# Fitting a helical minibinder to an Imm8 family immunity protein

This site on an Imm8 family immunity protein from Hyphomicrobiales posed a mixed chemical problem. Acidic side chains and exposed loop backbone lay beside aliphatic and aromatic groups, so a binder had to cover the greasy parts while compensating the polar ones for the water it displaced.

Target sequence: MIAEVKSIDLIDHENWAYWPDDVEDFCVAAEAMIGPLGEDGAEIFSFEVCTPKWFSKNRLGLAAFARNIVFVSEYDEQAVKNLVYEIARKADGNSWNEVANKLSRYLRWEFEDYQAPDPSSV

Starting minibinder, 94 residues: GKEELHKKLEKYLPDEKKLENLLDFIDKYKEENGVTEETLFKEPEFYRKLVKAAVFKYAKEKGDLSKENAEKIVRVLLRAALANRWELYEKYEQ

Modelled complex:
Amino acid sequence: MIAEVKSIDLIDHENWAYWPDDVEDFCVAAEAMIGPLGEDGAEIFSFEVCTPKWFSKNRLGLAAFARNIVFVSEYDEQAVKNLVYEIARKADGNSWNEVANKLSRYLRWEFEDYQAPDPSSV
Amino acid sequence: GKEELHKKLEKYLPDEKKLENLLDFIDKYKEENGVTEETLFKEPEFYRKLVKAAVFKYAKEKGDLSKENAEKIVRVLLRAALANRWELYEKYEQ
């Protein structure tokens, strides 16, 4: 099973109709719709696109993990998309959950912490 | 729930009448495009694009919602959609 990227969009902007005031100092929320190749449907994988300057100013402090962040030198829609396509092309497995777990190394998978209700408790 | 979502939206559109007008506009836009509970789960790309389009269309056409506040309202609505997908996971994942 391999991943198919259905779309990549900014979360709270119409399309990629966003231009930062400072192309070297921004952070914007994004999401990729990714599902099994050749199947309908997708699940939501979220991330942030930030510059190192923004991260230094707003998030780093003394030390920080950069979980689910795409770093860019400046605002570049195609560079962000190409990086997501690259990680999706490498995410293969015997099940969707295996593929999704590989994607979770880079992107926040919406169901990564999901636990089904215990059937015996019904 | 609906009351908690309504509270979050009031932060960015505090006029109750205008907020009801926005929500009615979004509901009509969903109905006109055949959006259902199944759409929210099985077609998340379509659902999320449609909700965004409805909010920005309302902001452009009605003039009572700034672009900045429309962006924040979209964020609230799309986060609520993620929570709904979590609740629907068992129903539709199979």

All structures and effects on binding were computed, with nothing measured at the bench. Each step was made from, and compared with, the best design up to that point, called the reference.

## The contact face of helices 4 and 5

The first step combined E45K and K52R in binder helix 4. Glu45 had rested against the target's Ser7 and Met33, while Lys52 hydrogen-bonded to the target backbone at Leu10 and His13. The pair was expected to reduce affinity sharply. No reliable complex emerged, so neither the charge reversal nor the bulkier arginine could be singled out.

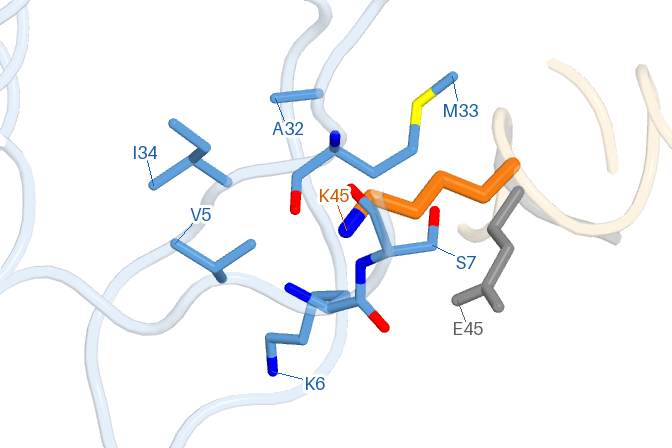
E45K overlaid on the reference pose, with the old side chain gray, the new one orange, and target residues including Ser7 and Met33 blue. Here and below, any dashes link polar atoms that lie close in one sampled model; only those that persist from model to model count as bonds in the text.

V74K replaced a helix 5 valine that lay against the target's Asp12. This was expected to hurt badly, and the binder could not be placed with confidence. Lysine beside aspartate sounded attractive, but the space may have been too tight for a long, charged chain.

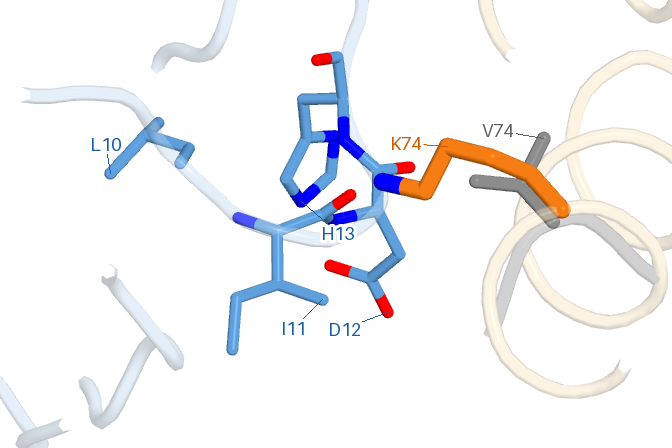
V74K overlaid on the reference pose, near target Ile11, Asp12 and His13.

Next came E45D with R85A. Binder Glu45 had touched target Ser7 and Met33. Arg85, in helix 5, had hydrogen-bonded to the target's Ala42 backbone, leaned on its Ile44 and formed a salt bridge with its Glu110. A large loss of affinity was expected, with no dependable binding geometry. Stripping away the arginine seemed the likelier cause, although the shorter acid could have contributed.

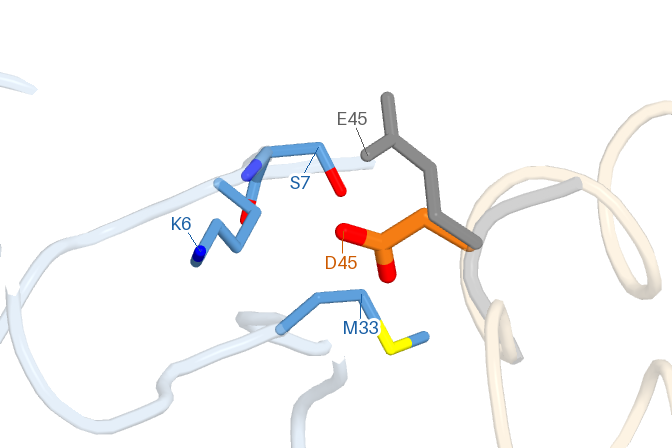
E45D on the reference pose, beside target Lys6, Ser7 and Met33.

R85L and W86Q changed that same arginine along with the adjacent tryptophan, which had covered the target's Phe111, Asp113 and Tyr114. Together they were expected to hurt severely. The docking was uncertain, but leucine could not supply a salt bridge and glutamine offered no ring, and either loss might have mattered.

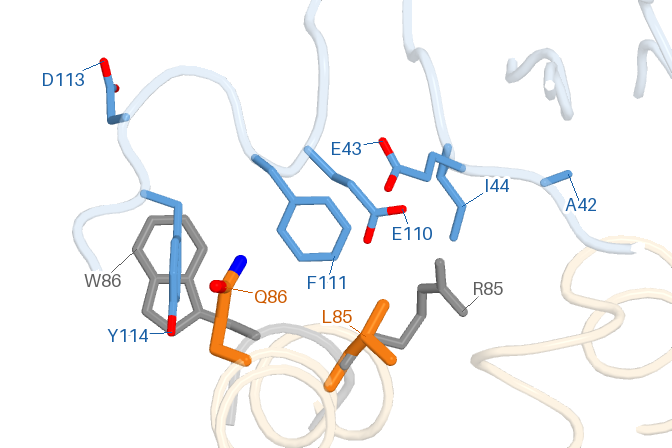
R85L and W86Q on the reference pose, with target Ile44, Glu110, Phe111 and Tyr114.

K42D and R75E turned two binder bases into acids. Lys42 in helix 3 had only grazed target Gly41 and Ala42, whereas Arg75 in helix 5 lay against target Asp12 in a salt bridge. Affinity was expected to fall steeply. No trustworthy arrangement was found, plausibly because the added negative charge repelled an already acidic surface.

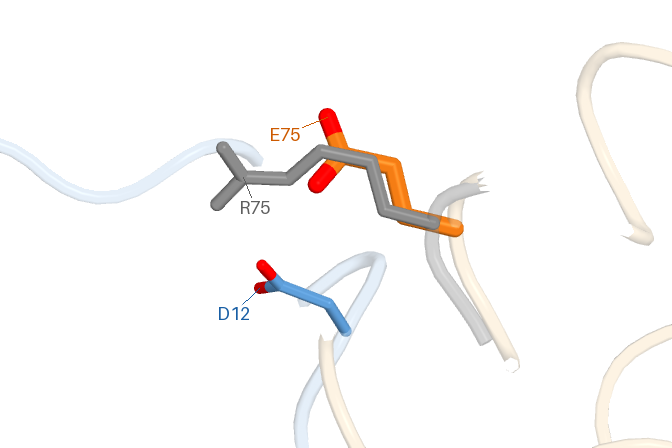
R75E superimposed on the reference pose, facing target Asp12.

R85W, made alone, put an indole where the arginine had met target Ala42, Ile44 and Glu110. The change was expected to reduce affinity greatly and left the complex unresolved. Extra hydrophobic surface apparently could not substitute for a flexible, positively charged side chain.

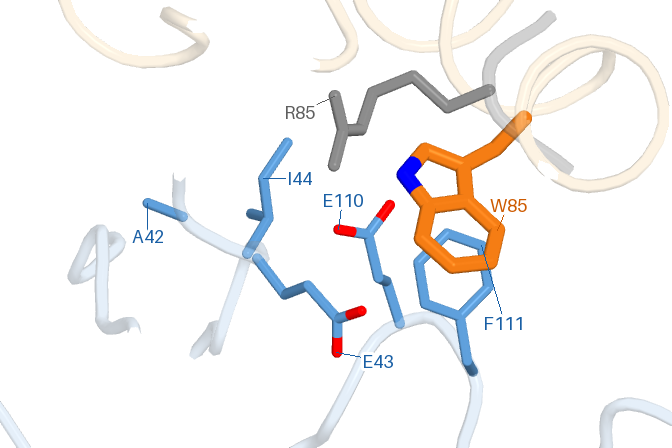
R85W on the reference pose, among target Ala42, Ile44 and Glu110.

With R75F, an aromatic ring replaced the binder's salt-bridge partner for target Asp12. It was expected to hurt a great deal, and no clear binding mode remained. Since phenylalanine added no negative charge, the result suggested that the ion pair itself was valuable, though poor fit of the ring was also possible.

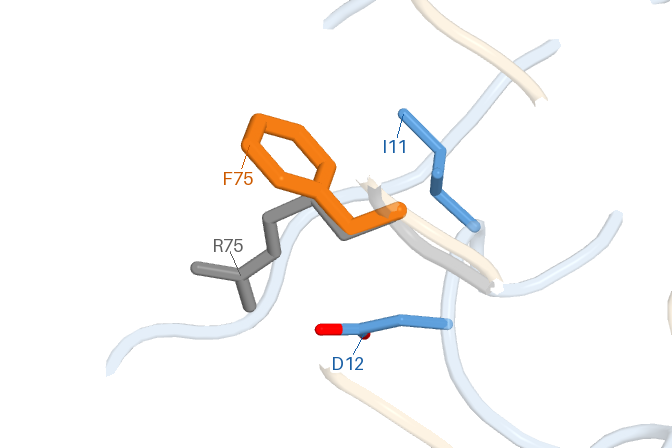
R75F overlaid on the reference pose, by target Ile11 and Asp12.

K52Y and K60I exchanged two helix 4 lysines. The former had bonded to the target backbone at Leu10 and His13, and the latter had paired with target Glu14. Much weaker binding was expected. The model offered no firm placement, perhaps because both ammonium groups holding this loop had gone at once.

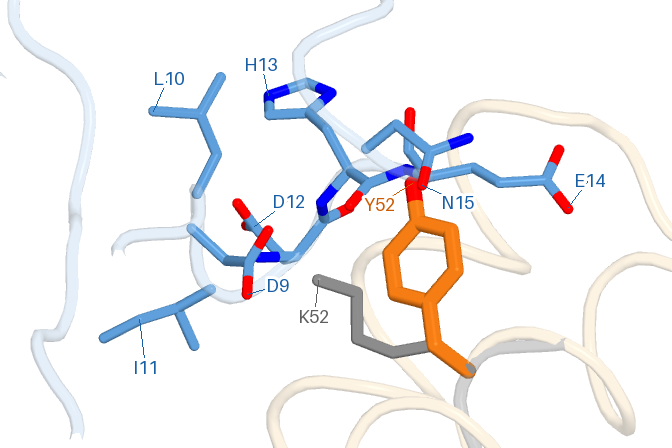
K52Y on the reference pose, along target residues Asp9 to Asn15.

## The aromatic patch and the nearby strands

W86Y put a smaller aromatic residue where the binder's tryptophan had contacted target Phe111, Asp113 and Tyr114. This was expected to enhance affinity, and the variant became the reference. Tyr86 gave up the Phe111 contact but stayed against Tyr114 and hydrogen-bonded to the Asp113 backbone. A ring tipped with a hydroxyl probably suited a spot where aromatic surface met exposed main chain.

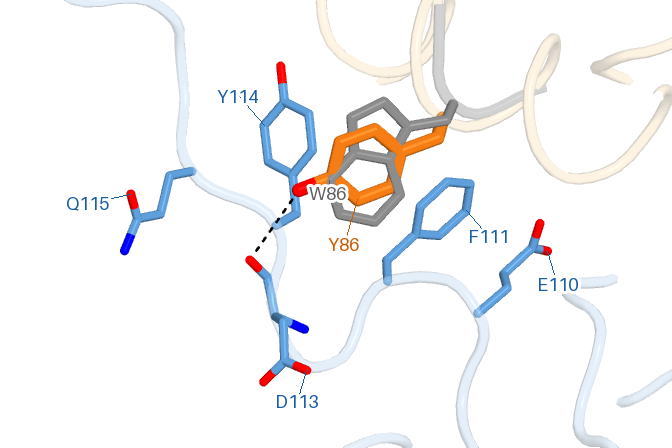
W86Y with target Phe111, Asp113 and Tyr114.

R48E reversed a charge in helix 4, where Arg48 had stretched over the target's strand residues Glu31, Met33 and Ile44 and formed a salt bridge with Glu31. The reversal was expected to reduce affinity drastically. No convincing complex was predicted, consistent with an attraction becoming a repulsion between carboxylates.

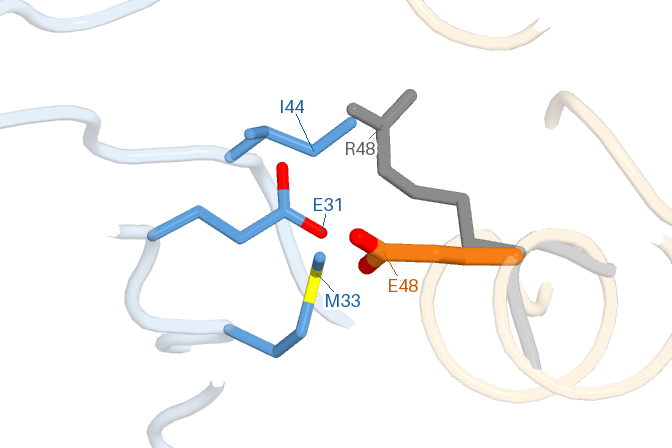
R48E on the reference pose, over target Glu31, Met33 and Ile44.

Y89R and E90I came together near the end of helix 5. Tyr89 had lain against target Phe111 and Tyr114, and Glu90 had hydrogen-bonded to Tyr114. The pair was expected to help, and both were carried forward with W86Y. Arg89 kept both aromatic contacts, while Ile90 settled against Tyr114.

Elsewhere, binder Glu93 now touched and hydrogen-bonded to that tyrosine, and binder Glu45 bonded to target Ser7. The binder's Phe41 and Pro44 lost touch with target Phe111 and Ala42, respectively. Better enclosure of Tyr114 or a more positive binder could have explained the gain, but neither change was tested alone.

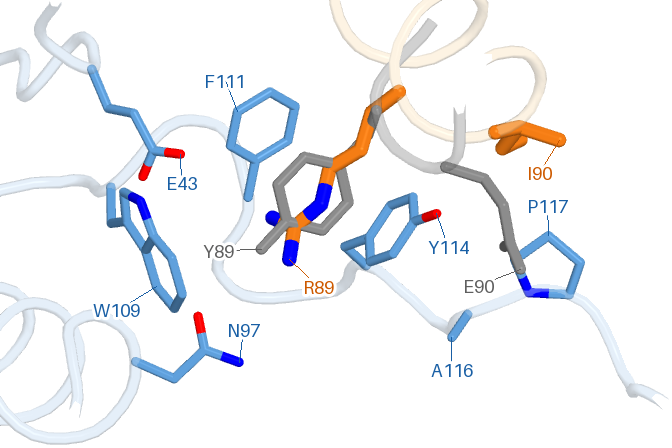
Y89R and E90I near target Phe111, Tyr114 and Pro117.

## Along the target's two loops

E71G removed a helix 5 side chain that, in the current reference, rested on target His13. Although glycine usually destabilizes helices, the change was expected to enhance affinity, and it joined the reference. Gly71 only skimmed target Ile11, Asp12 and His13. However, binder Lys52 gained packing and a backbone hydrogen bond with target Glu14, and binder Phe56 gained contact with His13. Removing bulk and negative charge may have let the loop settle against helix 4.

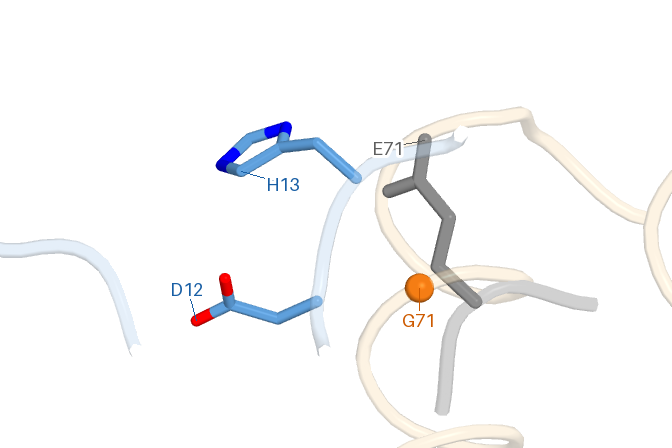
E71G beside target Asp12 and His13.

K52F and R89M involved both target loops. Lys52 had been bonding to the target backbone at Leu10, His13 and Glu14, while Arg89 lay on target Phe111 and Tyr114. The combination was expected to hurt heavily and gave no credible docking. Phenylalanine's inability to donate those hydrogen bonds was a plausible cause, with methionine's share unknown.

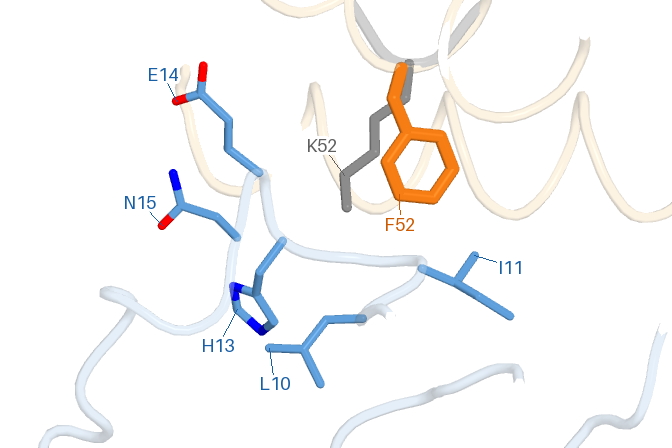
K52F overlaid on the reference pose, near target Leu10, His13 and Glu14.

K52L changed only that lysine, which had packed against target Glu14 as well as bonding to the loop backbone. This was expected to reduce affinity substantially. Leu52 still touched Glu14 but made none of the hydrogen bonds. Binder Arg48 shifted its packing from target Glu31 and Ile44 toward Asp9, and binder Glu45 lost its bond to target Ser7. The lysine's ammonium group seemed to keep the wider interface aligned.

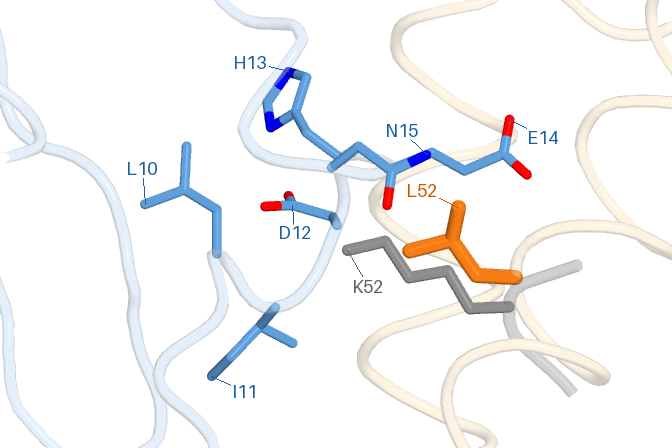
K52L alongside target residues Leu10 to Asn15.

R85M placed a flexible, neutral chain where the arginine still leaned on target Ile44 and paired with target Glu110. A steep drop in affinity was expected, and the binder's position became uncertain. Methionine could mimic the arginine's greasy stem, but like alanine, leucine and tryptophan, it lacked the charged tip that this position apparently needed.

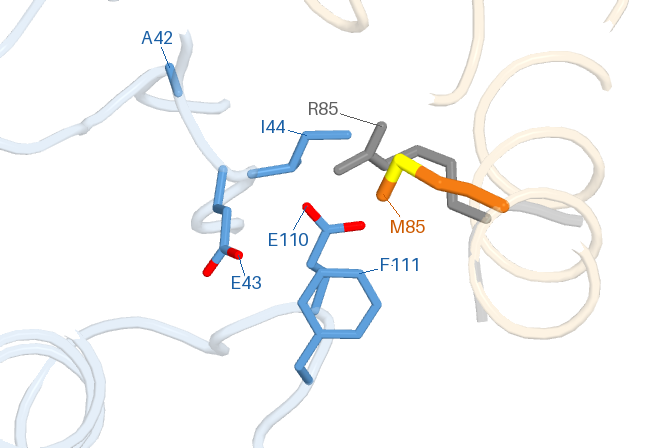
R85M on the reference pose, near target Ile44 and Glu110.

F56G deleted the helix 4 ring that had covered target His13 and Glu14. The deletion was expected to hurt markedly. Gly56 made no persistent contact, binder Lys52 lost its bonds to the His13 and Glu14 backbone, and binder Lys60 lost its salt bridge to Glu14. Binder Pro44 did regain target Ala42. The ring probably braced the loop for its polar partners, though glycine may also have loosened the helix.

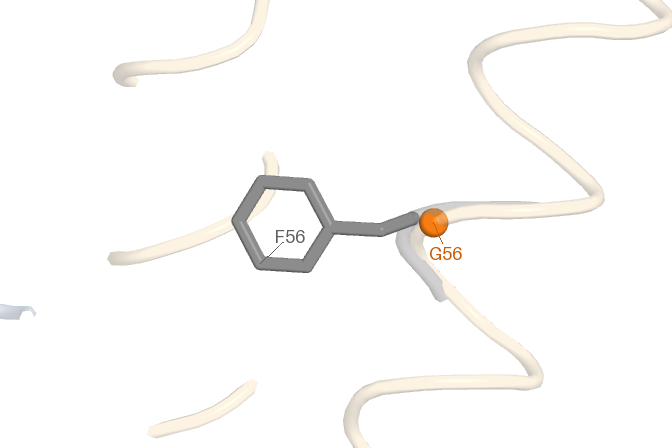
F56G with the earlier binder overlaid on the new pose and no target residue near enough to draw.

R48K and F56I preserved charge and hydrophobicity, respectively. Arg48 had contacted target Glu31 and Ile44, and Phe56 had met target His13 and Glu14. These changes were expected to reduce affinity by a wide margin. Lys48 formed salt bridges with target Asp9 and Glu31 and touched Met33, but Ile56 found no stable partner. Among other shifts, binder Lys52 lost its bonds to target Leu10 and His13, and binder Glu43 approached the like-charged target Asp40. The resemblance to F56G pointed toward the missing ring, without clearing R48K.

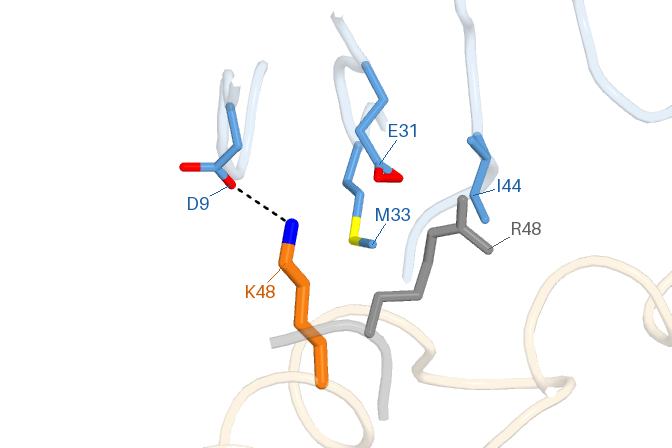
R48K among target Asp9, Glu31, Met33 and Ile44.

G71N added a neutral, polar side chain where glycine had just brushed target Ile11, Asp12 and His13. It was expected to hurt considerably. Asn71 pressed against Asp12, while two contacts gained with glycine disappeared: the bond from binder Lys52 to target Glu14 and the contact of binder Phe56 with His13. Since both glutamate and asparagine fared worse than glycine, free space likely mattered beyond charge alone.

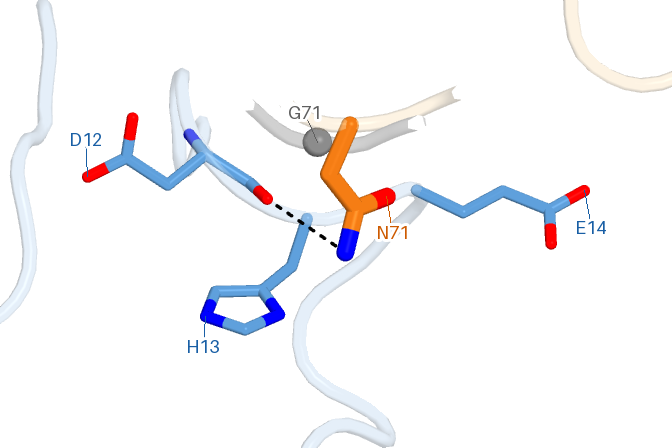
G71N next to target Asp12, His13 and Glu14.

R89E reversed the charge of the binder arginine lying on target Phe111 and Tyr114. Affinity was expected to suffer greatly, and no well-defined complex resulted. Tyrosine and arginine had both offered broad, flat groups to those rings, whereas a carboxylate was probably a poor match for aromatic faces in an acidic loop.

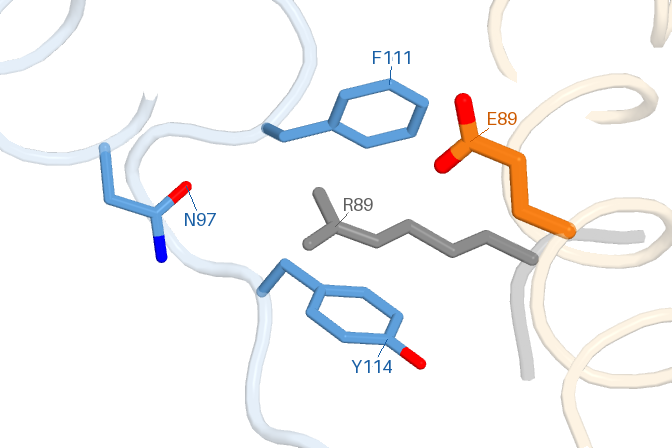
R89E on the reference pose, with target Asn97, Phe111 and Tyr114.

## The interface as a whole

The best design carried E71G, W86Y, Y89R and E90I. Its interface was confidently modelled, and together these changes were expected to enhance affinity greatly over the start.

Final sequence: GKEELHKKLEKYLPDEKKLENLLDFIDKYKEENGVTEETLFKEPEFYRKLVKAAVFKYAKEKGDLSKENAGKIVRVLLRAALANRYELRIKYEQ

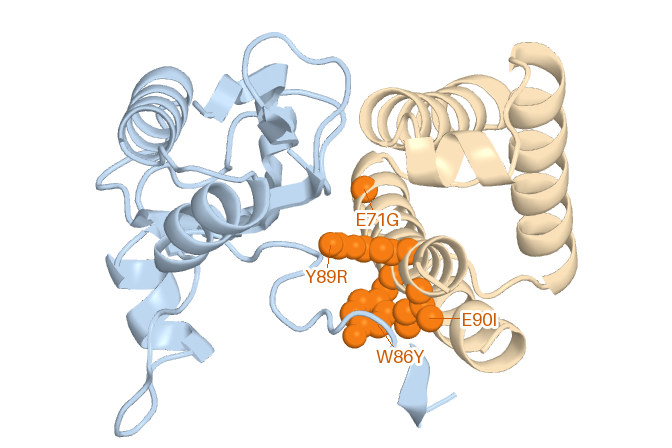
The final complex, with the target pale blue, the binder pale orange and side chains differing from the start as orange spheres.

The predictions favored positive groups placed against particular target acids: binder Arg48 at Glu31, Arg75 at Asp12 and Arg85 at Glu110. Binder Lys60 also paired with target Glu14, but was never changed alone. At the target's His13 loop, they favored a binder with lysine at 52 to bond to the backbone, phenylalanine at 56 for support and glycine at 71 to leave room. Around target Phe111 and Tyr114, the preferred binder residues were Tyr86 and the combination of Arg89 with Ile90.

The predictions argued against acids at binder positions 48, 75 and 89, neutral replacements at 52, 75 and 85, lysine in place of Val74, loss of the ring at 56 and added bulk at 71. Hydrophobic contact appeared most useful beside the salt bridges and backbone hydrogen bonds, and made a poor substitute for them.